Biochemist: A loop tryptophan sits in the site on our target, the DRBM domain-containing protein from Rhizoctonia solani.

The target reads: MSLGSQGISGKWAIWRQSSGQSSTDALANWAARTRAEVAWEATTIRLVDNSVVHTVIPRLTCIKCHPLANTYGETLILSCSDQSQIEVSLEKAVEEWNTSNRNNCKLLGYFPHINGSEVSIMVCYRLEKVLIQDCWGSGGSLREAKATAAMKLLSSGHCMVQL

The starting 85-residue minibinder reads: KKSEKVIQARVDMLHDYLKNGKWDKKAFEKFVKENKGKYTKKELEEANKVFSAFVSGMEDSPLGKALEKGKVEDEALFQLLAVMS

Structure prediction before any mutation:
């Protein structure tokens, strides 16, 4: 189902870590603002010299934005030559996407991305309890491991926010 | 879980990565050819999805350095790669 009165949301961006702010604090602030859950699946590995390495993999509420794709996996492009038809086509494409995906994720918004005469559709959505394997961290302490993973998450596109 | 073959494939991929120093698309394709009959293509694709994400953060990490120095025993490698599923 489309969300807004016009269906088109405001802009979405990657959450910014402030200069001097720890990655863990920045992630916590994002989670508080978006009401996202952040959990850590931690493992301690004892090395042959009896030292330890901690690893963590985040499991979080993902908030993502990306261009809508056609049936071939290519970015769906609308022409700008017929603006009234662009709005109708955009709403139809997002409604079709939402119908196909609503059992797995929650649509938060959508907006056009215009490049010259070409219009692509950005969809923004929420997924709960997702294990983000490519944002894992390691360190000599659990704190270091989490800081590394948080830094990766903040730049990953899994921590979007509506501006 | 019951993906022990997929986890073992990731262990084999890790040993290949540590020996060759890289894990790109060509390395995966070569690995698939060399491991026909031990794993199905579906098992290797499932293993690689997680393994390629794991490797992307390995270089210069504390874990990666421990692995390069041989400080991590094979049983721990299996358990480590099991939690990545």
């Amino acid at each position: 189902m489309s969300l807004g009165s016009q269906g088109i949301s405001g802009k979405w961006a990657i959450w910014r870590q402030s200069s001097g702010q720890s990655s863990t604090d920045a992630l916590a602030n994002w989670a508080a603002r978006t009401r996202a859950e952040v959990a850590w699946e931690a493992t301690t590995i004892r090395l042959v010299d009896n030292s330890v390495v901690h690893t963590v993999i985040p499991r979080l509420t993902c908030i993502k934005c990306h261009p809508l794709a056609n049936t071939y996996g290519e970015t769906l492009i609308l022409s700008c030559s017929d603006q009234s038809q662009i709005e109708v086509s955009l709403e139809k494409a997002v409604e079709e996407w939402n119908t196909s995906n609503r059992n797995n994720c929650k649509l938060l918004g959508y907006f056009p991305h215009i490049n010259g005469s070409e219009v692509s559709i950005m969809v923004c959505y929420r997924l709960e309890k997702v294990l983000i394997q490519d944002c894992w961290g390691s360190g000599g302490s659990l704190r270091e491991a989490k800081a590394t993973a948080a830094m990766k998450l903040l730049s990953s596109g899994h921590c979007m926010v509506q501006l | 879980k019951k993906s022990e073959k997929v986890i073992q494939a990731r262990v084999d991929m890790l040993h290949d990565y540590l020996k060759n120093g890289k894990w790109d698309k060509k390395a995966f394709e070569k690995f698939v050819k060399e491991n026909k009959g031990k794993y199905t293509k579906k098992e290797l694709e499932e293993a690689n999805k997680v393994f390629s994400a794991f490797v992307s953060g390995m270089e210069d990490s504390p874990l990666g350095k421990a692995l390069e120095k041989g400080k991590v025993e094979d049983e721990a490698l299996f358990q480590l790669l099991a939690v990545m599923s």

Structural biologist: The structures are computed, so every binding effect is a prediction rather than a measurement.

Biochemist: Binder V50 rests on target Q133, and binder A66 on target L47. Which way does affinity move with V50L/A66P?

Structural biologist: Sharply downward, by prediction, with no reliable placement on the target. Proline may disrupt binder helix 4, though neither replacement is isolated.

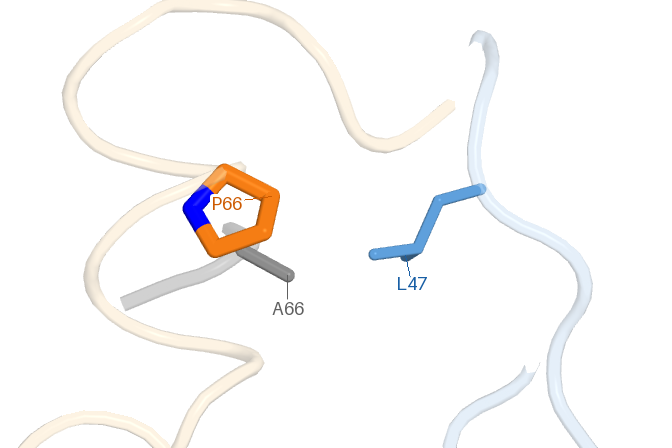
A66P beside target L47, with the old side chain gray, the new one orange and target residues blue. Dashes in these pictures mark polar contacts in a single prediction; the text goes by what most predictions agree on, which may be fewer bonds.

Biochemist: Binder F54 contacts target W136, G57 grazes target W136 and K152, and V83 grazes target T43 and I57. Binder K71 lies against target L47 and V48, pairs backbones with V48 and salt-bridges D49. How does F54I/G57L/K71I/V83L alter the interaction?

Structural biologist: The modelled interaction is greatly diminished. Its geometry is uncertain, but leucine replacing glycine might crowd target W136.

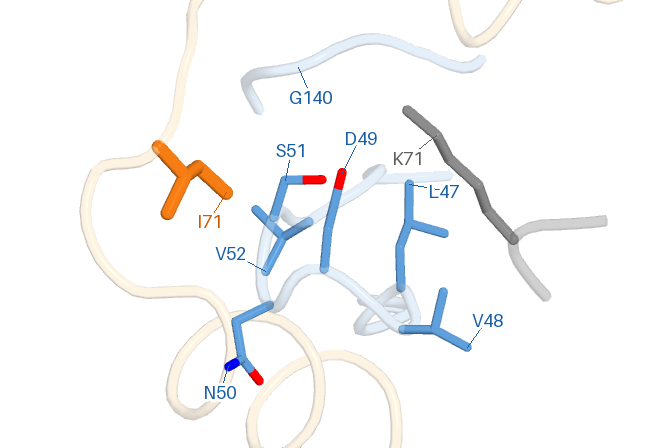
K71I, laid onto the parent's pose, with target L47, V48 and D49.

Biochemist: Binder S61 skims target W136 and S138, while L63 meets both and target V53. Binder E73 touches target V48, and M84 target I57, Q133 and W136. Rate S61T/L63Y/E73T/M84L.

Structural biologist: Very harmful, the prediction says. No dependable complex emerges; tyrosine may be too large for the leucine's space.

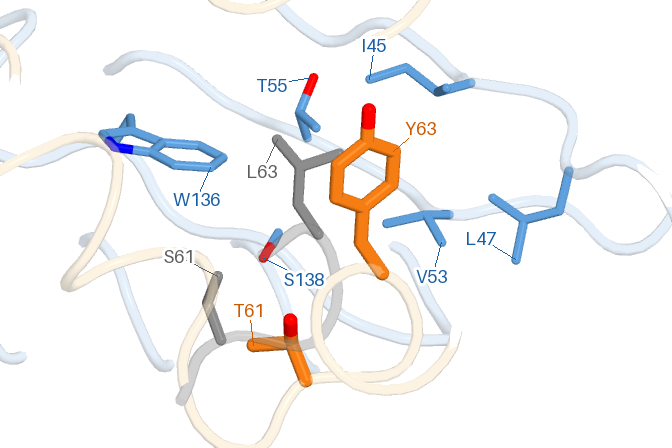
L63Y/S61T near target V53, W136 and S138.

Biochemist: Binder A53 sits against target Q133 and D134. Relative to the parent sequence, would A53I/L63D/K71Y/E73R be expected to raise or lower binding?

Structural biologist: Lower it, greatly. The new contacts are unresolved, but putting aspartate against nonpolar target V53 and W136 is one plausible cost.

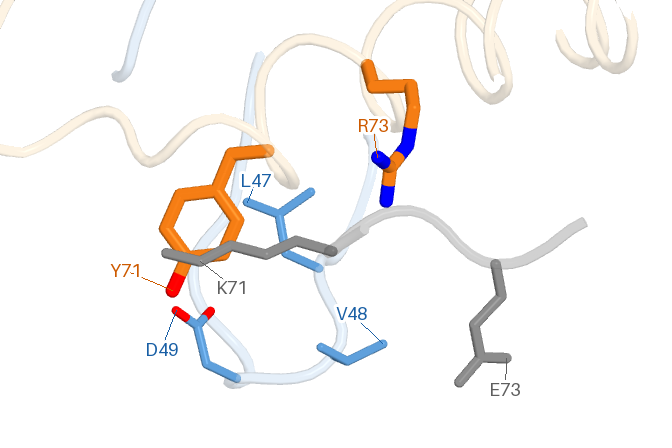
K71Y/E73R, laid onto the parent's pose, with target L47, V48 and D49.

Biochemist: V50L/A66K revisits the contacts with target Q133 and L47. Does this mutant retain, exceed or fall short of the parent's binding?

Structural biologist: It is predicted to fall short, with no clear binding mode. Lysine may suit target L47 poorly, or V50L, shared with the first mutant, may be responsible.

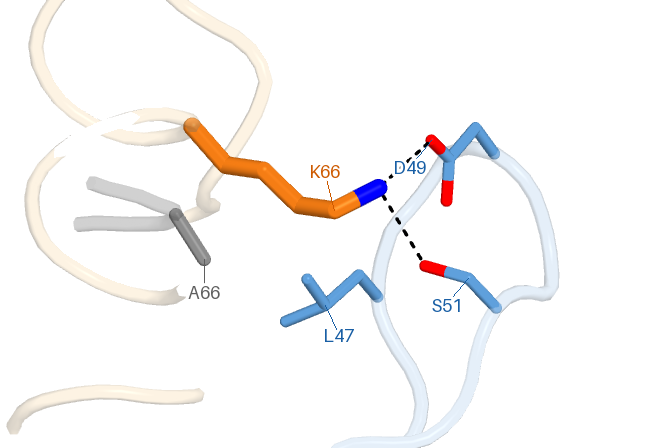
A66K near target L47, D49 and S51.

Biochemist: Where does affinity go with S61V alone, at the binder loop skimming target W136 and S138?

Structural biologist: Downward, in the model. Placement is uncertain, but this turn into helix 4 may prefer small, polar serine to a branched side chain.

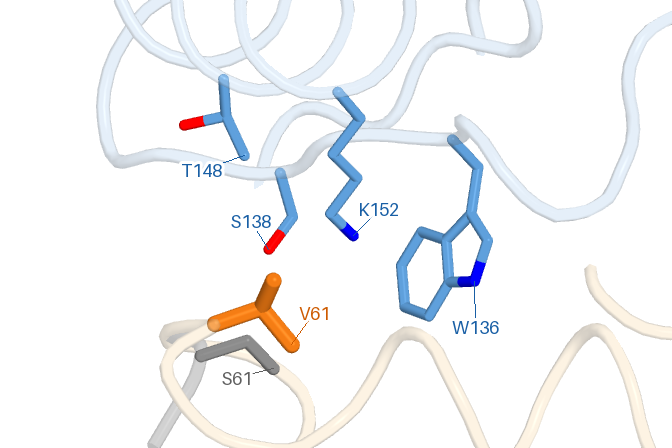
S61V with target W136, S138, T148 and K152.

Biochemist: Binder L63 nestles against target V53 and W136 and has a backbone hydrogen bond with S138. State how L63Q alters the interaction.

Structural biologist: The computed interaction is severely diminished, leaving no trustworthy arrangement. Glutamine is similar in size but polar, so I infer that this patch needs a hydrophobic partner.

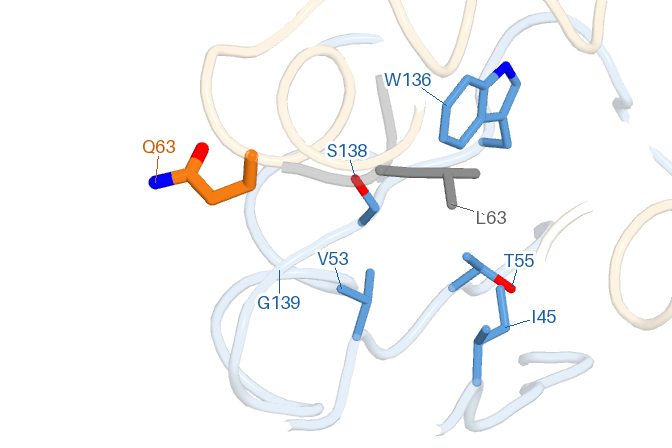
L63Q, laid onto the parent's pose, with target V53, W136 and S138.

Biochemist: Binder L80 leans on target I45. How would you rate S61W/L63I/K71R/L80F?

Structural biologist: Strongly harmful to predicted binding, with no credible fit. Added aromatic bulk or isoleucine's different branching could be at fault; these effects cannot be separated.

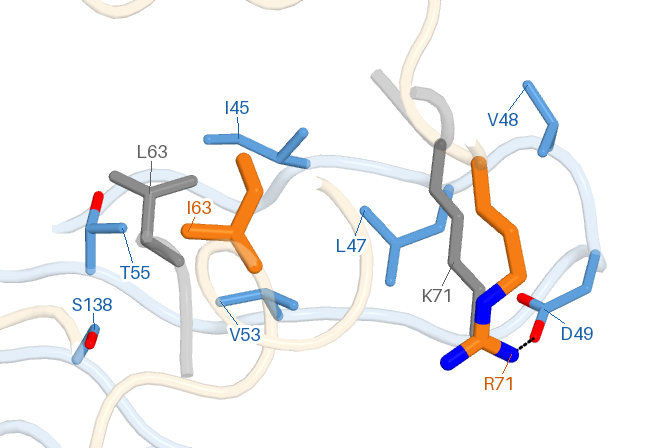
L63I/K71R among target L47, V48, D49 and V53.

Biochemist: Binder M58 brushes target W136, and S85 target L131 and Q133. Should M58F/S61Q/L63S/S85R raise or lower binding?

Structural biologist: Lower it substantially, according to the model. No contacts can be trusted, but serine at binder position 63 would give up leucine's nonpolar surface.

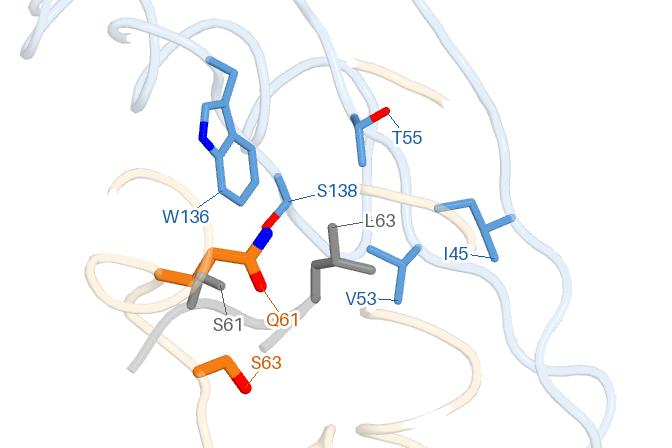
L63S/S61Q, laid onto the parent's pose, near target V53, W136 and S138.

Biochemist: Binder A66 and K71 both touch target L47. Does A66P/K71Q match, exceed or fall short of the parent sequence?

Structural biologist: It falls far short in predicted binding and finds no convincing position. Proline, lacking the amide hydrogen that a helix uses, is again a suspect.

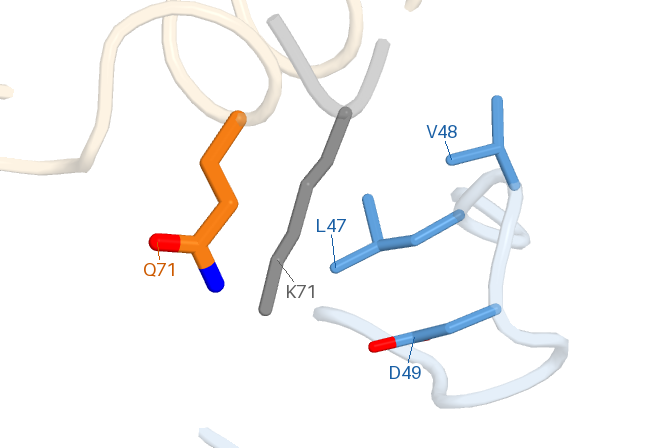
K71Q, laid onto the parent's pose, beside target L47, V48 and D49.

Biochemist: K71L alone replaces the lysine that contacts target L47, V48 and D49. Which direction does affinity take?

Structural biologist: Upward, by prediction, so this becomes the parent sequence. Leucine loses the salt bridge with target D49 but keeps the packing against L47 and V48 and the backbone bond to V48. An exposed salt bridge is often worth little, and leucine probably suits those nonpolar neighbours better. The earlier replacements here all came with others, obscuring their own effects.

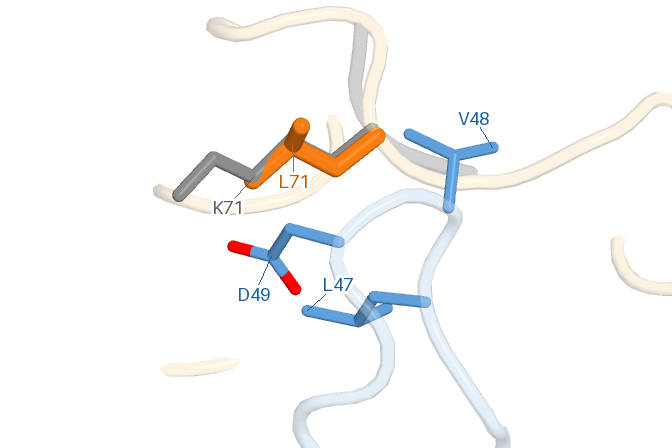
K71L beside target L47, V48 and D49.

Biochemist: A53G/G57Y/A66G/L71F changes that leucine, the glycine near target W136, and the alanines against target Q133, D134 and L47. What happens to the interaction?

Structural biologist: It is expected to be greatly diminished, with no settled orientation. Glycines may loosen the binder's helices, and the new rings may not fit.

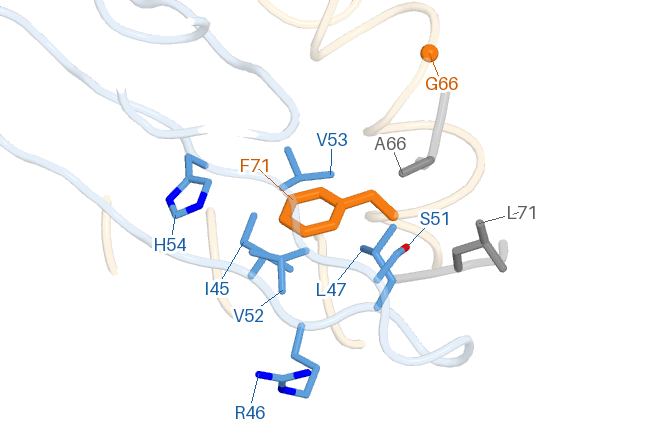
L71F/A66G, laid onto the parent's pose, near target I45, L47 and V53.

Biochemist: Binder S56 just reaches target D134, and A66 adjoins target L47. Rate S56F/A66E.

Structural biologist: Very harmful, as computed. The complex is too uncertain to read, but either a charge against target L47 or a large ring beside D134 could be costly.

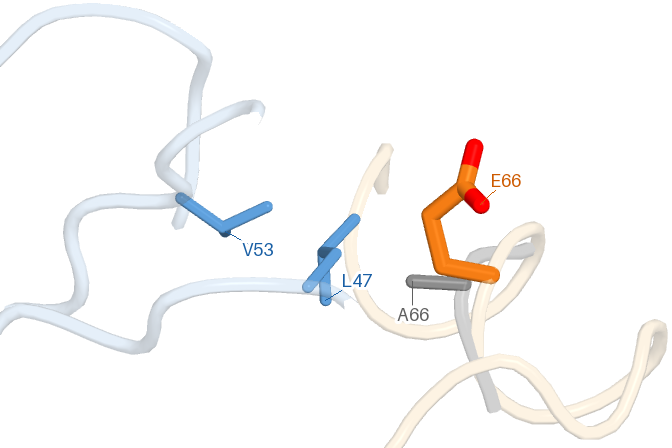
A66E with target L47 and V53.

Biochemist: Binder L14 has no lasting target contact, while V83 grazes target T43 and I57. Would L14F/V83T be expected to raise or lower binding?

Structural biologist: Raise it, and both replacements join the parent sequence. Binder F14 stays off the interface, and T83 only brushes target I57. Elsewhere, binder M58, L63 and L80 gain packing against target W136, I45 and T55 respectively, while binder F54 and E73 lose theirs against target W136 and V48. The helices may settle differently, but the replaced residues' own contacts don't explain the gain.

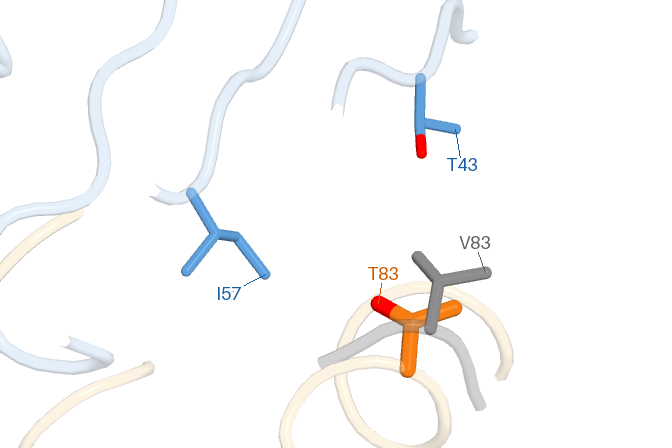
V83T near target T43 and I57.

Biochemist: Binder V6, L18 and K36 make no consistent target contact, and S85 now skims only target Q133. Does V6T/L18K/K36E/S85E retain, exceed or fall short of the parent's binding?

Structural biologist: It is predicted to exceed it and is carried forward. Binder E85 salt-bridges target R59, lies against L131 and makes a backbone hydrogen bond with Q133. Binder M84 loses its bond to target Q133 and its packing against W136. The new charge pair is a plausible cause, although the other replacements may contribute.

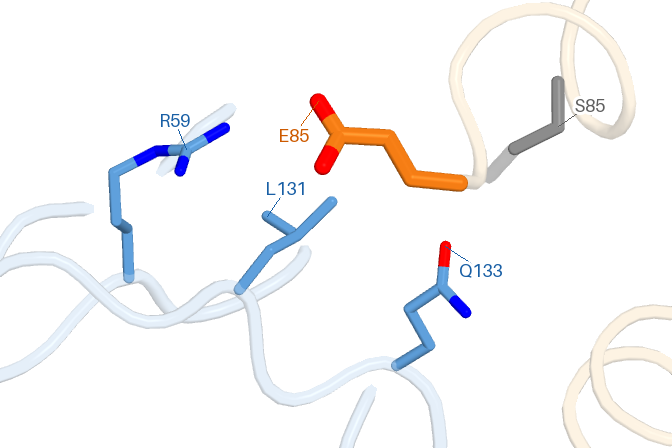
S85E with target R59, L131 and Q133.

Biochemist: Which design is best overall?

Structural biologist: That mutant, V6T/L14F/L18K/K36E/K71L/V83T/S85E relative to the start. Its predicted binding is far better than the starting design's, and its interface is modelled with confidence.

Its sequence is: KKSEKTIQARVDMFHDYKKNGKWDKKAFEKFVKENEGKYTKKELEEANKVFSAFVSGMEDSPLGKALEKGLVEDEALFQLLATME

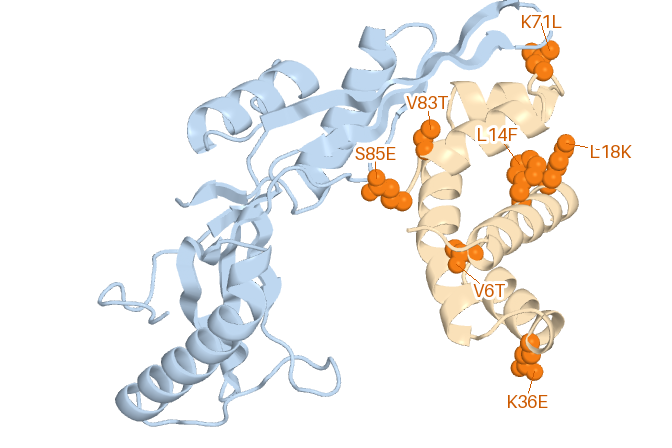
The final complex, with the target pale blue, the binder pale orange and side chains differing from the start as orange spheres.

Biochemist: What does this target want from a binder?

Structural biologist: The predictions favor nonpolar cover for target W136 and the nearby strands, supplied by binder M58, L63 and L80. Binder L71 suits the region of target L47 while pairing backbones with V48. Further backbone hydrogen bonds link binder A53 and F54 to target W136, and binder L63 to target S138, where binder P62 also rests. An acidic residue at binder position 85 complements target R59.

They also favor keeping binder S61 over valine and avoiding a polar residue at 63. Less certainly, since those replacements came in groups, they favor keeping binder positions 53, 56 and 57 small, and avoiding proline, glycine or charge at 66.